Biochemist: What is the target?

Structural biologist: An ATP-binding protein from an unclassified Caldilineaceae bacterium, possibly just one domain of it. The site is helical, mixing hydrophobic and polar side chains.

Biochemist: The target sequence is: MSTTRSIHIDLGAPELPRLAAAVEEMAEIEGWMPDLAFQIQLALDEIGDNLVEHRAQAQSTYMKVTLDSQDQAVTVEVVDDGIAFDPTADAPAADVTSALEDRPIGGLGLHLIRTLMNKVDYRREGGRNILTLVKHRTP

The starting 91-residue minibinder is: MDREEARRLAFRFLERMERGGDYSFLDDFFDDPEDQDRFISDAKLYRFLMRKAENAKSEKERDKYYMAAEIVMDVITDFLVEVAERKRRRQ

Backbone model:
């Protein structure tokens, strides 16, 4: 049996706390172990902050997050309506020590997400960017 | 090498990386350049997360980044154990 929840976030409004609350609620309902819940939350924090910060440049207006909790894995799908951007295509080459303060996360945000998740995939479909994250529930 | 030894080694490597200069001291441990590059990348992530924690504006944000840094250190530690095991089997 699986549980699926979706939440729509307006990137132009301070709605990221609604996403955090939805993840917290799902974790309670599904009995996610604390480490699992934390890692999902951390990954979504990084993604959400990035999308909000760069929304003007990317021409993004919303993000839609779908949480799909199954017995052995949680799948997170993040959809945005911005211009095509594959975050997985860039090498993790951000050098925090040599760069002026760029974006707060840069390539290290993606590196963190890939370190936290078992799988990270990107696709472009119907004018949407779709990022899929998978995290195994077993310890 | 057990995990406790690997964790100590990771912190010694991080300490030497903090002193600056080139990372050639890693050549003594890493035979495969891809392994070395992975370690450097993960080590830089750990340092970044620690810096974020140290500069955090709230206790909640600080604890978040300390926890993230600990996750990355566990990944580094497991990787060093794996590398050491592969080295032993080749020799």
């Amino acid at each position: 049996m699986s549980t699926t929840r979706s939440i729509h976030i307006d990137l132009g409004a301070p709605e990221l706390p609604r996403l955090a609350a939805a993840v917290e609620e799902m974790a309670e309902i599904e009995g996610w172990m604390p480490d699992l819940a934390f890692q999902i939350q951390l990954a979504l924090d990084e993604i959400g902050d990035n999308l909000v910060e760069h929304r003007a440049q990317a021409q993004s207006t919303y993000m839609k997050v779908t949480l799909d909790s199954q017995d052995q894995a949680v799948t997170v799908e993040v959809v945005d309506d911005g211009i095509a951007f594959d975050p997985t295509a860039d090498a993790p080459a951000a050098d925090v020590t040599s760069a002026l303060e760029d974006r707060p996360i840069g390539g290290l945000g993606l590196h963190l997400i890939r370190t936290l998740m078992n799988k990270v995939d990107y696709r472009r479909e119907g004018g949407r960017n779709i990022l899929t994250l998978v995290k195994h529930r077993t310890p | 090498m057990d995990r406790e030894e690997a964790r100590r080694l990771a912190f010694r490597f991080l300490e030497r990386m903090e002193r600056g200069g080139d990372y050639s001291f890693l050549d003594d441990f890493f035979d495969d350049p891809e392994d070395q590059d992975r370690f450097i990348s993960d080590a830089k992530l750990y340092r970044f997360l620690m810096r974020k924690a140290e500069n955090a504006k709230s206790e909640k944000e600080r604890d978040k980044y300390y926890m993230a840094a600990e996750i990355v250190m566990d990944v580094i530690t497991d990787f060093l154990v794996e590398v050491a095991e592969r080295k032993r089997r080749r020799q």

What is the evidence?

Structural biologist: The structures and every shift in binding are computed, with no measurement to confirm them.

Biochemist: How would R51K+K64E+I71M change the binder's interaction with the target?

Structural biologist: It is predicted to weaken it greatly, leaving no reliable pose. Binder Lys64 originally pairs with target Asp45, which glutamate would probably repel. Ile71 rests on the target's Phe38 and Gln39, while Arg51 is peripheral. The start stays.

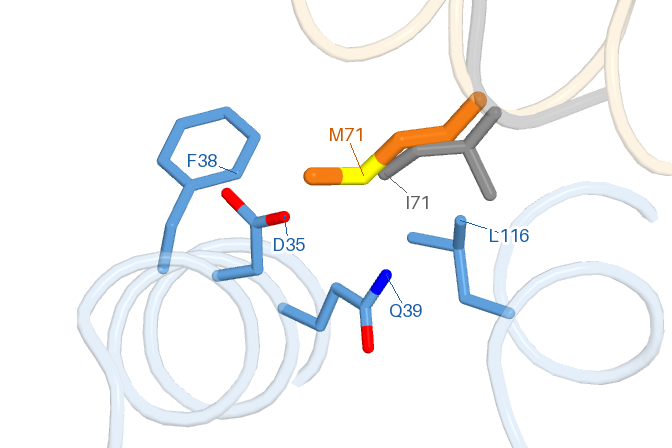
I71M near target Phe38 and Gln39, with the old side chain gray, the new one orange and target residues blue. Here and below, any dashes link polar atoms that lie close in one sampled model; the text follows the consensus of the predictions, so the two can differ.

Biochemist: Rank D42A+L45D+V75L against the start.

Structural biologist: The start is predicted to bind far more strongly, and the variant has no settled position. Binder Leu45 lies against the target's Leu108, His111 and Leu112, where burying a charge is probably costly. Alanine also cannot keep Asp42's hydrogen bond to that histidine.

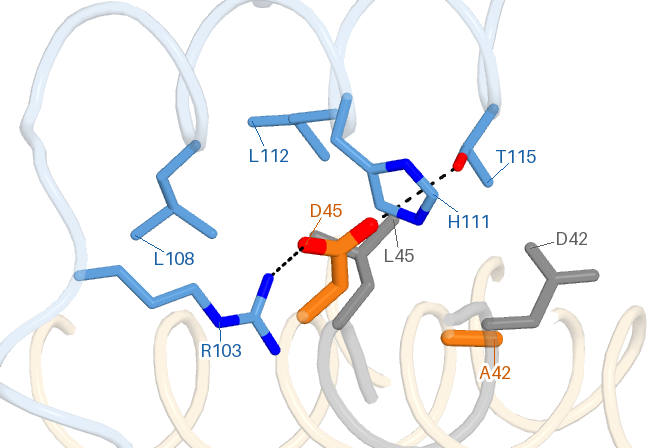
L45D and D42A near target Leu108, His111 and Leu112.

Biochemist: True or false: F48D+Y65W+E70R strengthens binding.

Structural biologist: True, predicted binding improves. Trp65 packs against target Leu42, where tyrosine only brushed Glu46. Arg70 forms a salt bridge with target Asp35, whereas glutamate had no steady partner. Asp48 still touches target Leu108. The pose shifts and Lys64 loses its bridge, so credit is hard to divide. All three changes carry forward.

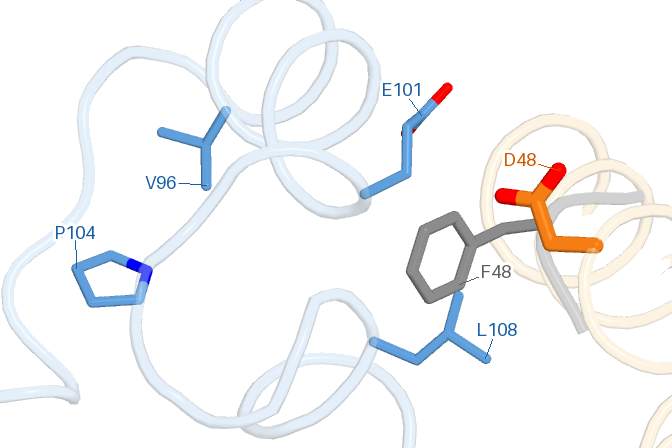
F48D near target Val96 and Leu108.

Biochemist: Your verdict on S41D+A68D: tighter, looser or the same?

Structural biologist: Much looser than the best design so far in the model, with no dependable pose. Binder Ser41 hydrogen-bonds to target His111, and Ala68 sits against target Phe38. A larger, charged group probably suits that aromatic surface poorly.

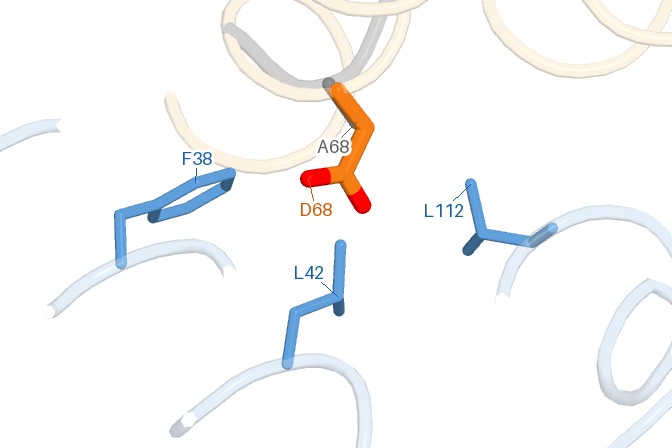
A68D near target Phe38 and Leu42, overlaid on the earlier design's pose.

Biochemist: True or false: K44S+L49V+K52V would favor binding.

Structural biologist: True, as predicted. Ser44 hydrogen-bonds to target Arg103, where lysine had no steady contact. Position 49 moves from target Leu112 to Leu108, which Val52 touches as lysine did. The pose adjusts, adding Leu112 to binder Trp65's contacts, though binder Asp74 nears the like-charged target Asp35. This becomes the best design so far.

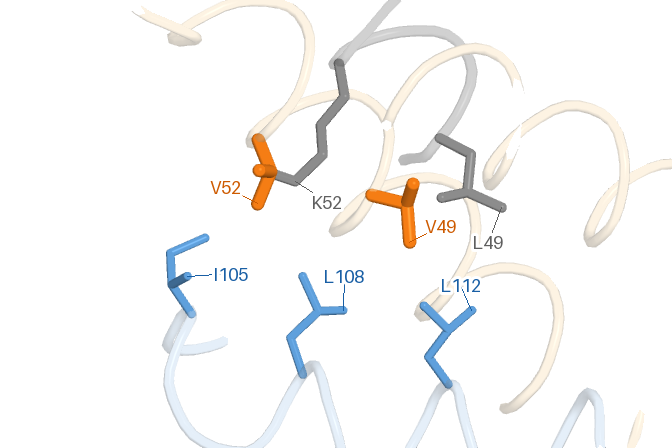
L49V and K52V near target Ile105, Leu108 and Leu112.

Biochemist: Does Y23Q+L45N+M67L hold the target more tightly?

Structural biologist: Seemingly not; its predicted grip loosens sharply. Asn45 hydrogen-bonds to the target's His111 backbone and Thr115 but gives up leucine's packing on Leu112, and Ser41 loses its bond as the pose moves. Polar bonds may be poor payment for hydrophobic contact here. Leu67 keeps touching target Phe38, and position 23 loses only glancing contacts.

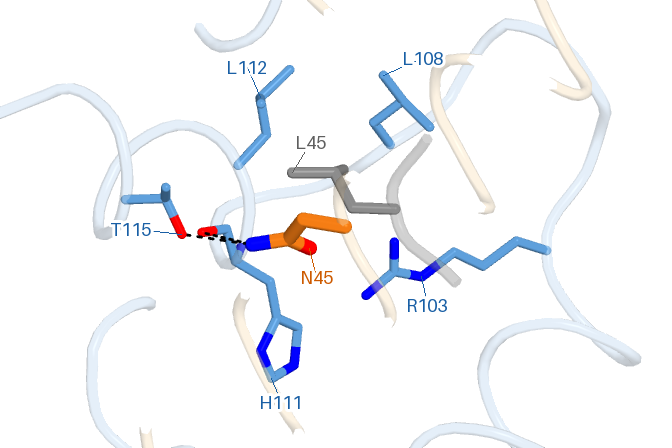
L45N near target His111, Leu112 and Thr115.

Biochemist: How would K64Y+M67N change the interaction?

Structural biologist: It is expected to strengthen it. Like lysine, Tyr64 packs on the target's Phe38 and Leu42, but in a shifted pose it adds a hydrogen bond to Asp45. A ring with a polar tip plausibly suits a hydrophobic patch bordered by an acid. Asn67 retains methionine's contact with Phe38. Both changes are kept.

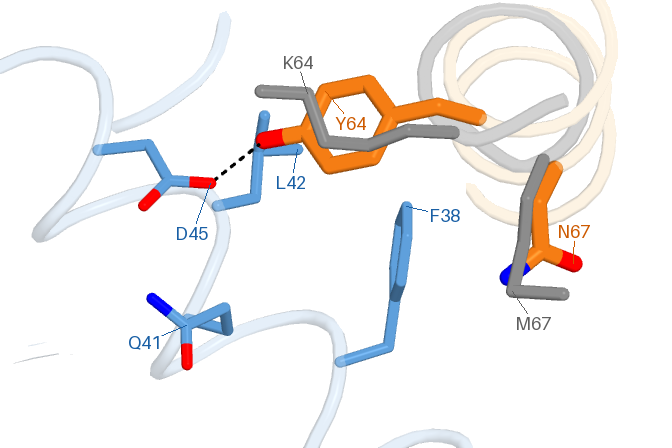
K64Y and M67N near target Phe38, Leu42 and Asp45.

Biochemist: Which binds more strongly, R47M+R70S or the best design so far?

Structural biologist: The best design so far, by prediction. Met47 finds target Leu100, where arginine had no regular partner, and binder Asp48 pairs with target Arg103. But Arg70's bridge to target Asp35 goes, along with Ile71's contact there, and those losses apparently matter more.

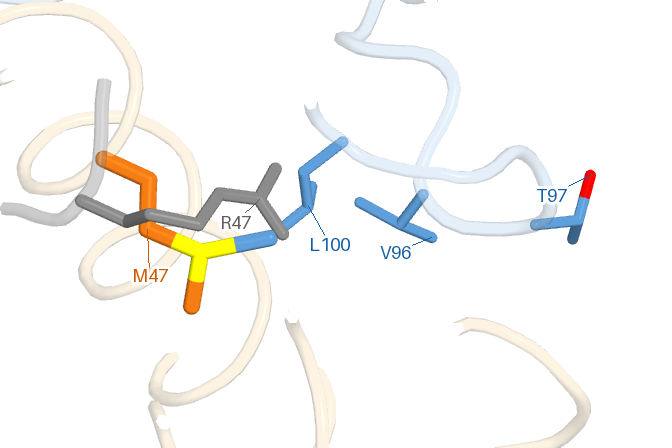
R47M near target Val96, Thr97 and Leu100.

Biochemist: True or false: W65K+A68W+R70Y strengthens binding.

Structural biologist: False; predicted binding gets much weaker, with no credible pose. The changes remove Trp65's ring from the target's Leu42 and Leu112, take away the charge facing Asp35, and may crowd Phe38 by putting tryptophan in alanine's place.

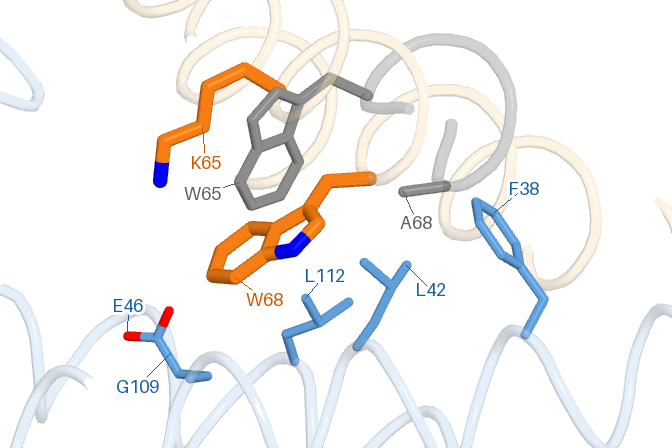
A68W and W65K near target Phe38, Leu42 and Leu112.

Biochemist: Is S41A+D48Q+R70A tighter, looser or the same?

Structural biologist: Far looser, as computed. The alanines give up the hydrogen bond to target His111 and the bridge to target Asp35, likely loosening two separate anchors, and the pose shifts. Gln48 only grazes target Leu108, as aspartate did.

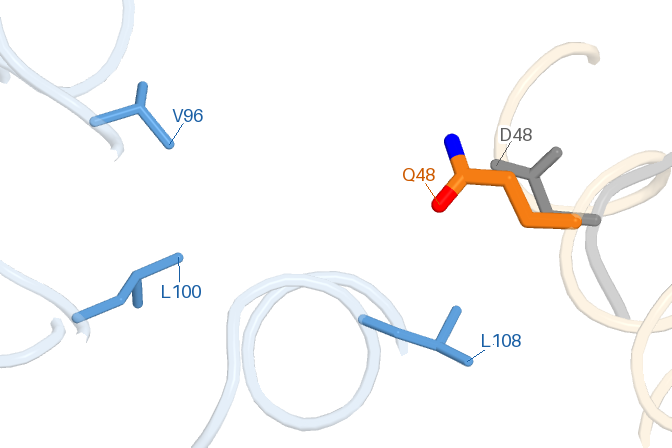
D48Q near target Val96, Leu100 and Leu108.

Biochemist: True or false: S41A+D42Q+I71E would favor binding.

Structural biologist: False; it is predicted to disfavor it strongly. Glu71 keeps isoleucine's packing on the target's Phe38 and Gln39 and hydrogen-bonds to the latter, but brings negative charge beside Asp35, and Arg70's bridge disappears. Repulsion is a likely contributor. Ala41 again loses target His111, while position 42 had little contact to lose.

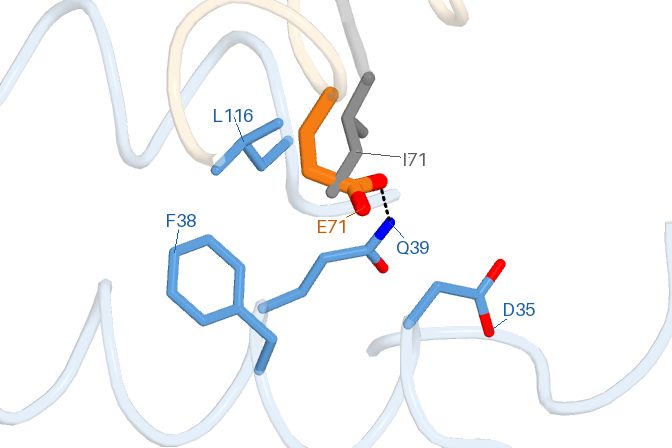
I71E near target Asp35, Phe38 and Gln39.

Biochemist: Does V49M+Y64I+V75F grip more tightly?

Structural biologist: Apparently not; the modelled hold is far weaker and its placement uncertain. Isoleucine cannot make Tyr64's bond to target Asp45. The other changes enlarge valines that lie on target Leu112 and near Thr115, perhaps beyond the room available.

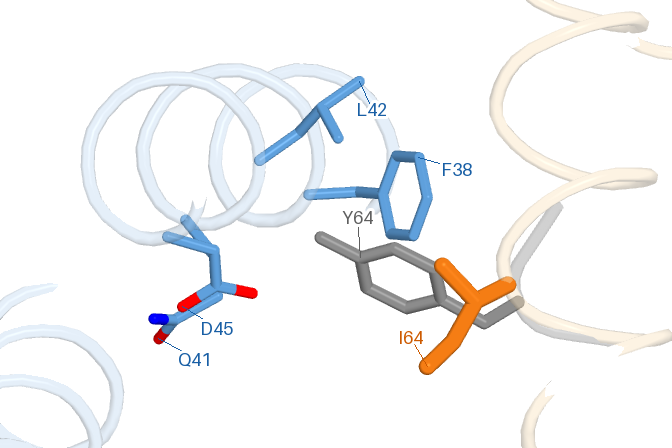
Y64I near target Phe38, Leu42 and Asp45, overlaid on the earlier design's pose.

Biochemist: What would L45T+R47L+W65K do to the interaction?

Structural biologist: Weaken it greatly, the prediction says. Thr45 keeps target Leu112 but loses His111 and Thr115. Lys65 trades tryptophan's two leucine contacts for a bridge to target Glu46, and Leu47 only skims the surface. The new contacts seem not to replace the lost hydrophobic bulk.

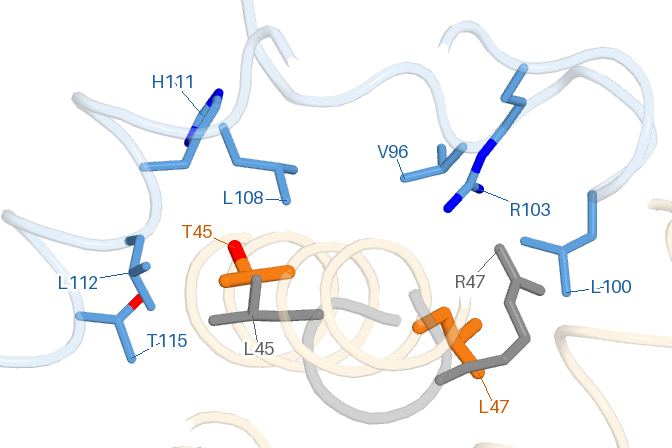
L45T and R47L near target Leu100, His111, Leu112 and Thr115.

Biochemist: Rank S44Y+Y64F+N67L against the best design so far.

Structural biologist: The variant is predicted to be much weaker. Phe64 preserves the packing but lacks the hydroxyl that bonds to target Asp45. Leu67 stays on target Phe38, and Tyr44 reaches target Val96, serine no longer having a steady partner. The hydroxyl may matter, but the pose also moves and nothing isolates it.

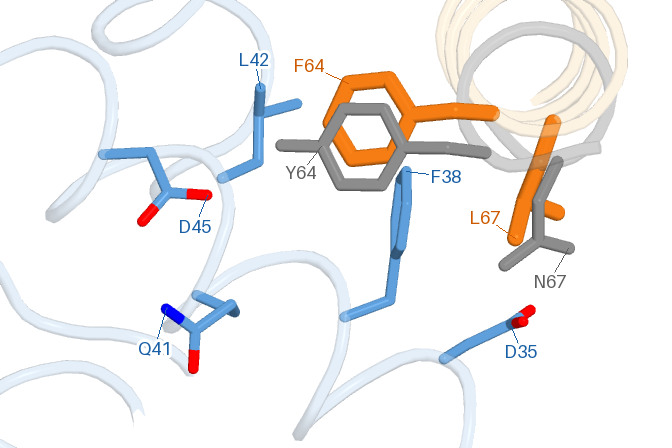
Y64F and N67L near target Phe38, Leu42 and Asp45.

Biochemist: True or false: L45Q+R51E+A68S strengthens binding.

Structural biologist: False; computed binding falls steeply, and no convincing pose emerges. Arg51 has no steady contact, so suspicion falls on making Leu45 and Ala68 polar, since they face the target's Leu112 and Phe38.

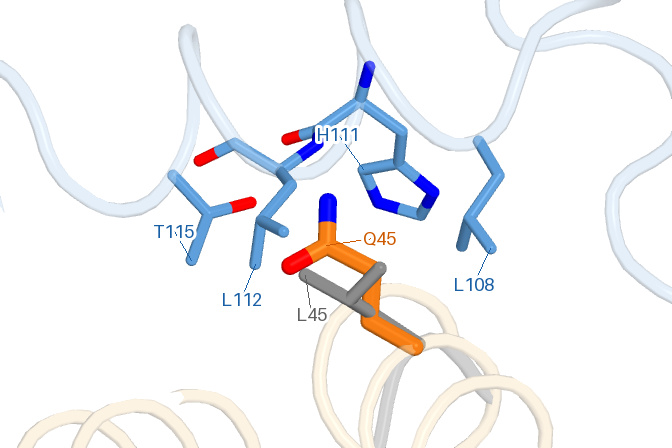
L45Q near target His111, Leu112 and Thr115, overlaid on the earlier design's pose.

Biochemist: Your verdict on S44V+L45Y+R70H?

Structural biologist: Much looser by prediction, again without a trustworthy pose. Tyrosine may not fit Leu45's place against target His111 and Leu112, and histidine is a shorter, mostly neutral substitute for the arginine facing target Asp35. Ser44 has no firm contact to lose.

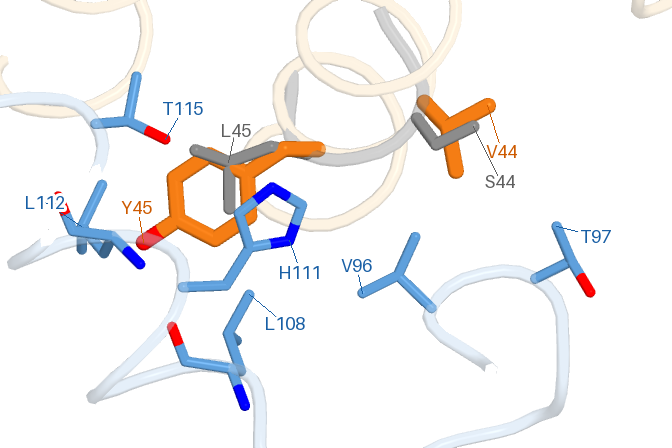
L45Y and S44V near target Val96, His111 and Leu112, overlaid on the earlier design's pose.

Biochemist: True or false: S44V+Y64T+N67A would favor binding.

Structural biologist: False; binding is expected to suffer badly. Thr64 still touches target Phe38 but loses Leu42 and Asp45, suggesting that a hydroxyl needs tyrosine's reach. Ala67 remains on Phe38, and Val44 finds no partner.

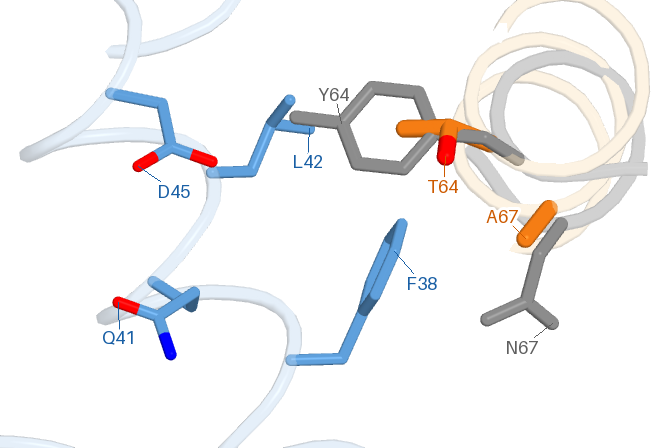
Y64T and N67A near target Phe38, Leu42 and Asp45.

Biochemist: Which design is best overall?

Structural biologist: The one combining F48D+Y65W+E70R, K44S+L49V+K52V and K64Y+M67N. It is predicted to bind far better than the start, with a confidently modelled interface.

Its sequence is: MDREEARRLAFRFLERMERGGDYSFLDDFFDDPEDQDRFISDASLYRDVMRVAENAKSEKERDYWYNAARIVMDVITDFLVEVAERKRRRQ

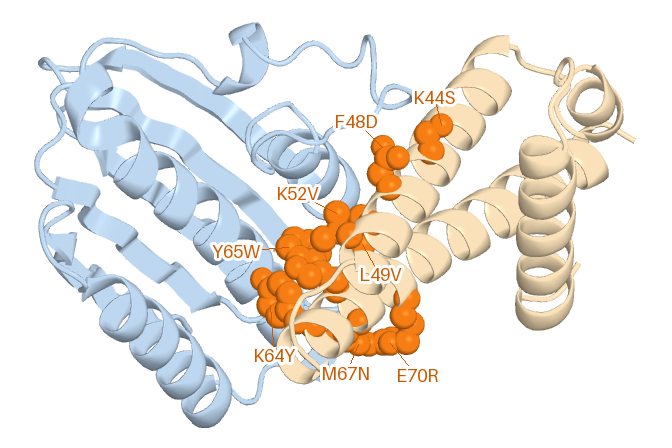
The final complex, with the target pale blue, the binder pale orange and side chains that differ from the start as orange spheres.

Biochemist: So what does this target want from a binder?

Structural biologist: The predictions favor hydrophobic packing edged with polar anchors, though the changes came in groups, so individual roles are inferred. On the binder's third helix, Leu45 covers the target's His111, Leu112 and Thr115, Val49 adds to the Leu112 contact, and small, polar Ser41 bonds to His111.

On the fourth helix, Tyr64 spans the target's Phe38, Leu42 and Asp45, and bulky Trp65 covers Leu42 and Leu112. Asn67, small Ala68 and aliphatic Ile71 gather around Phe38, while Arg70 offers Asp35 a positive charge.

The predictions argue against polar or aromatic replacements for Leu45, bulk or polarity at 68, acids at 64 or 71, and giving up Ser41, either aromatic ring at 64 and 65, or Arg70.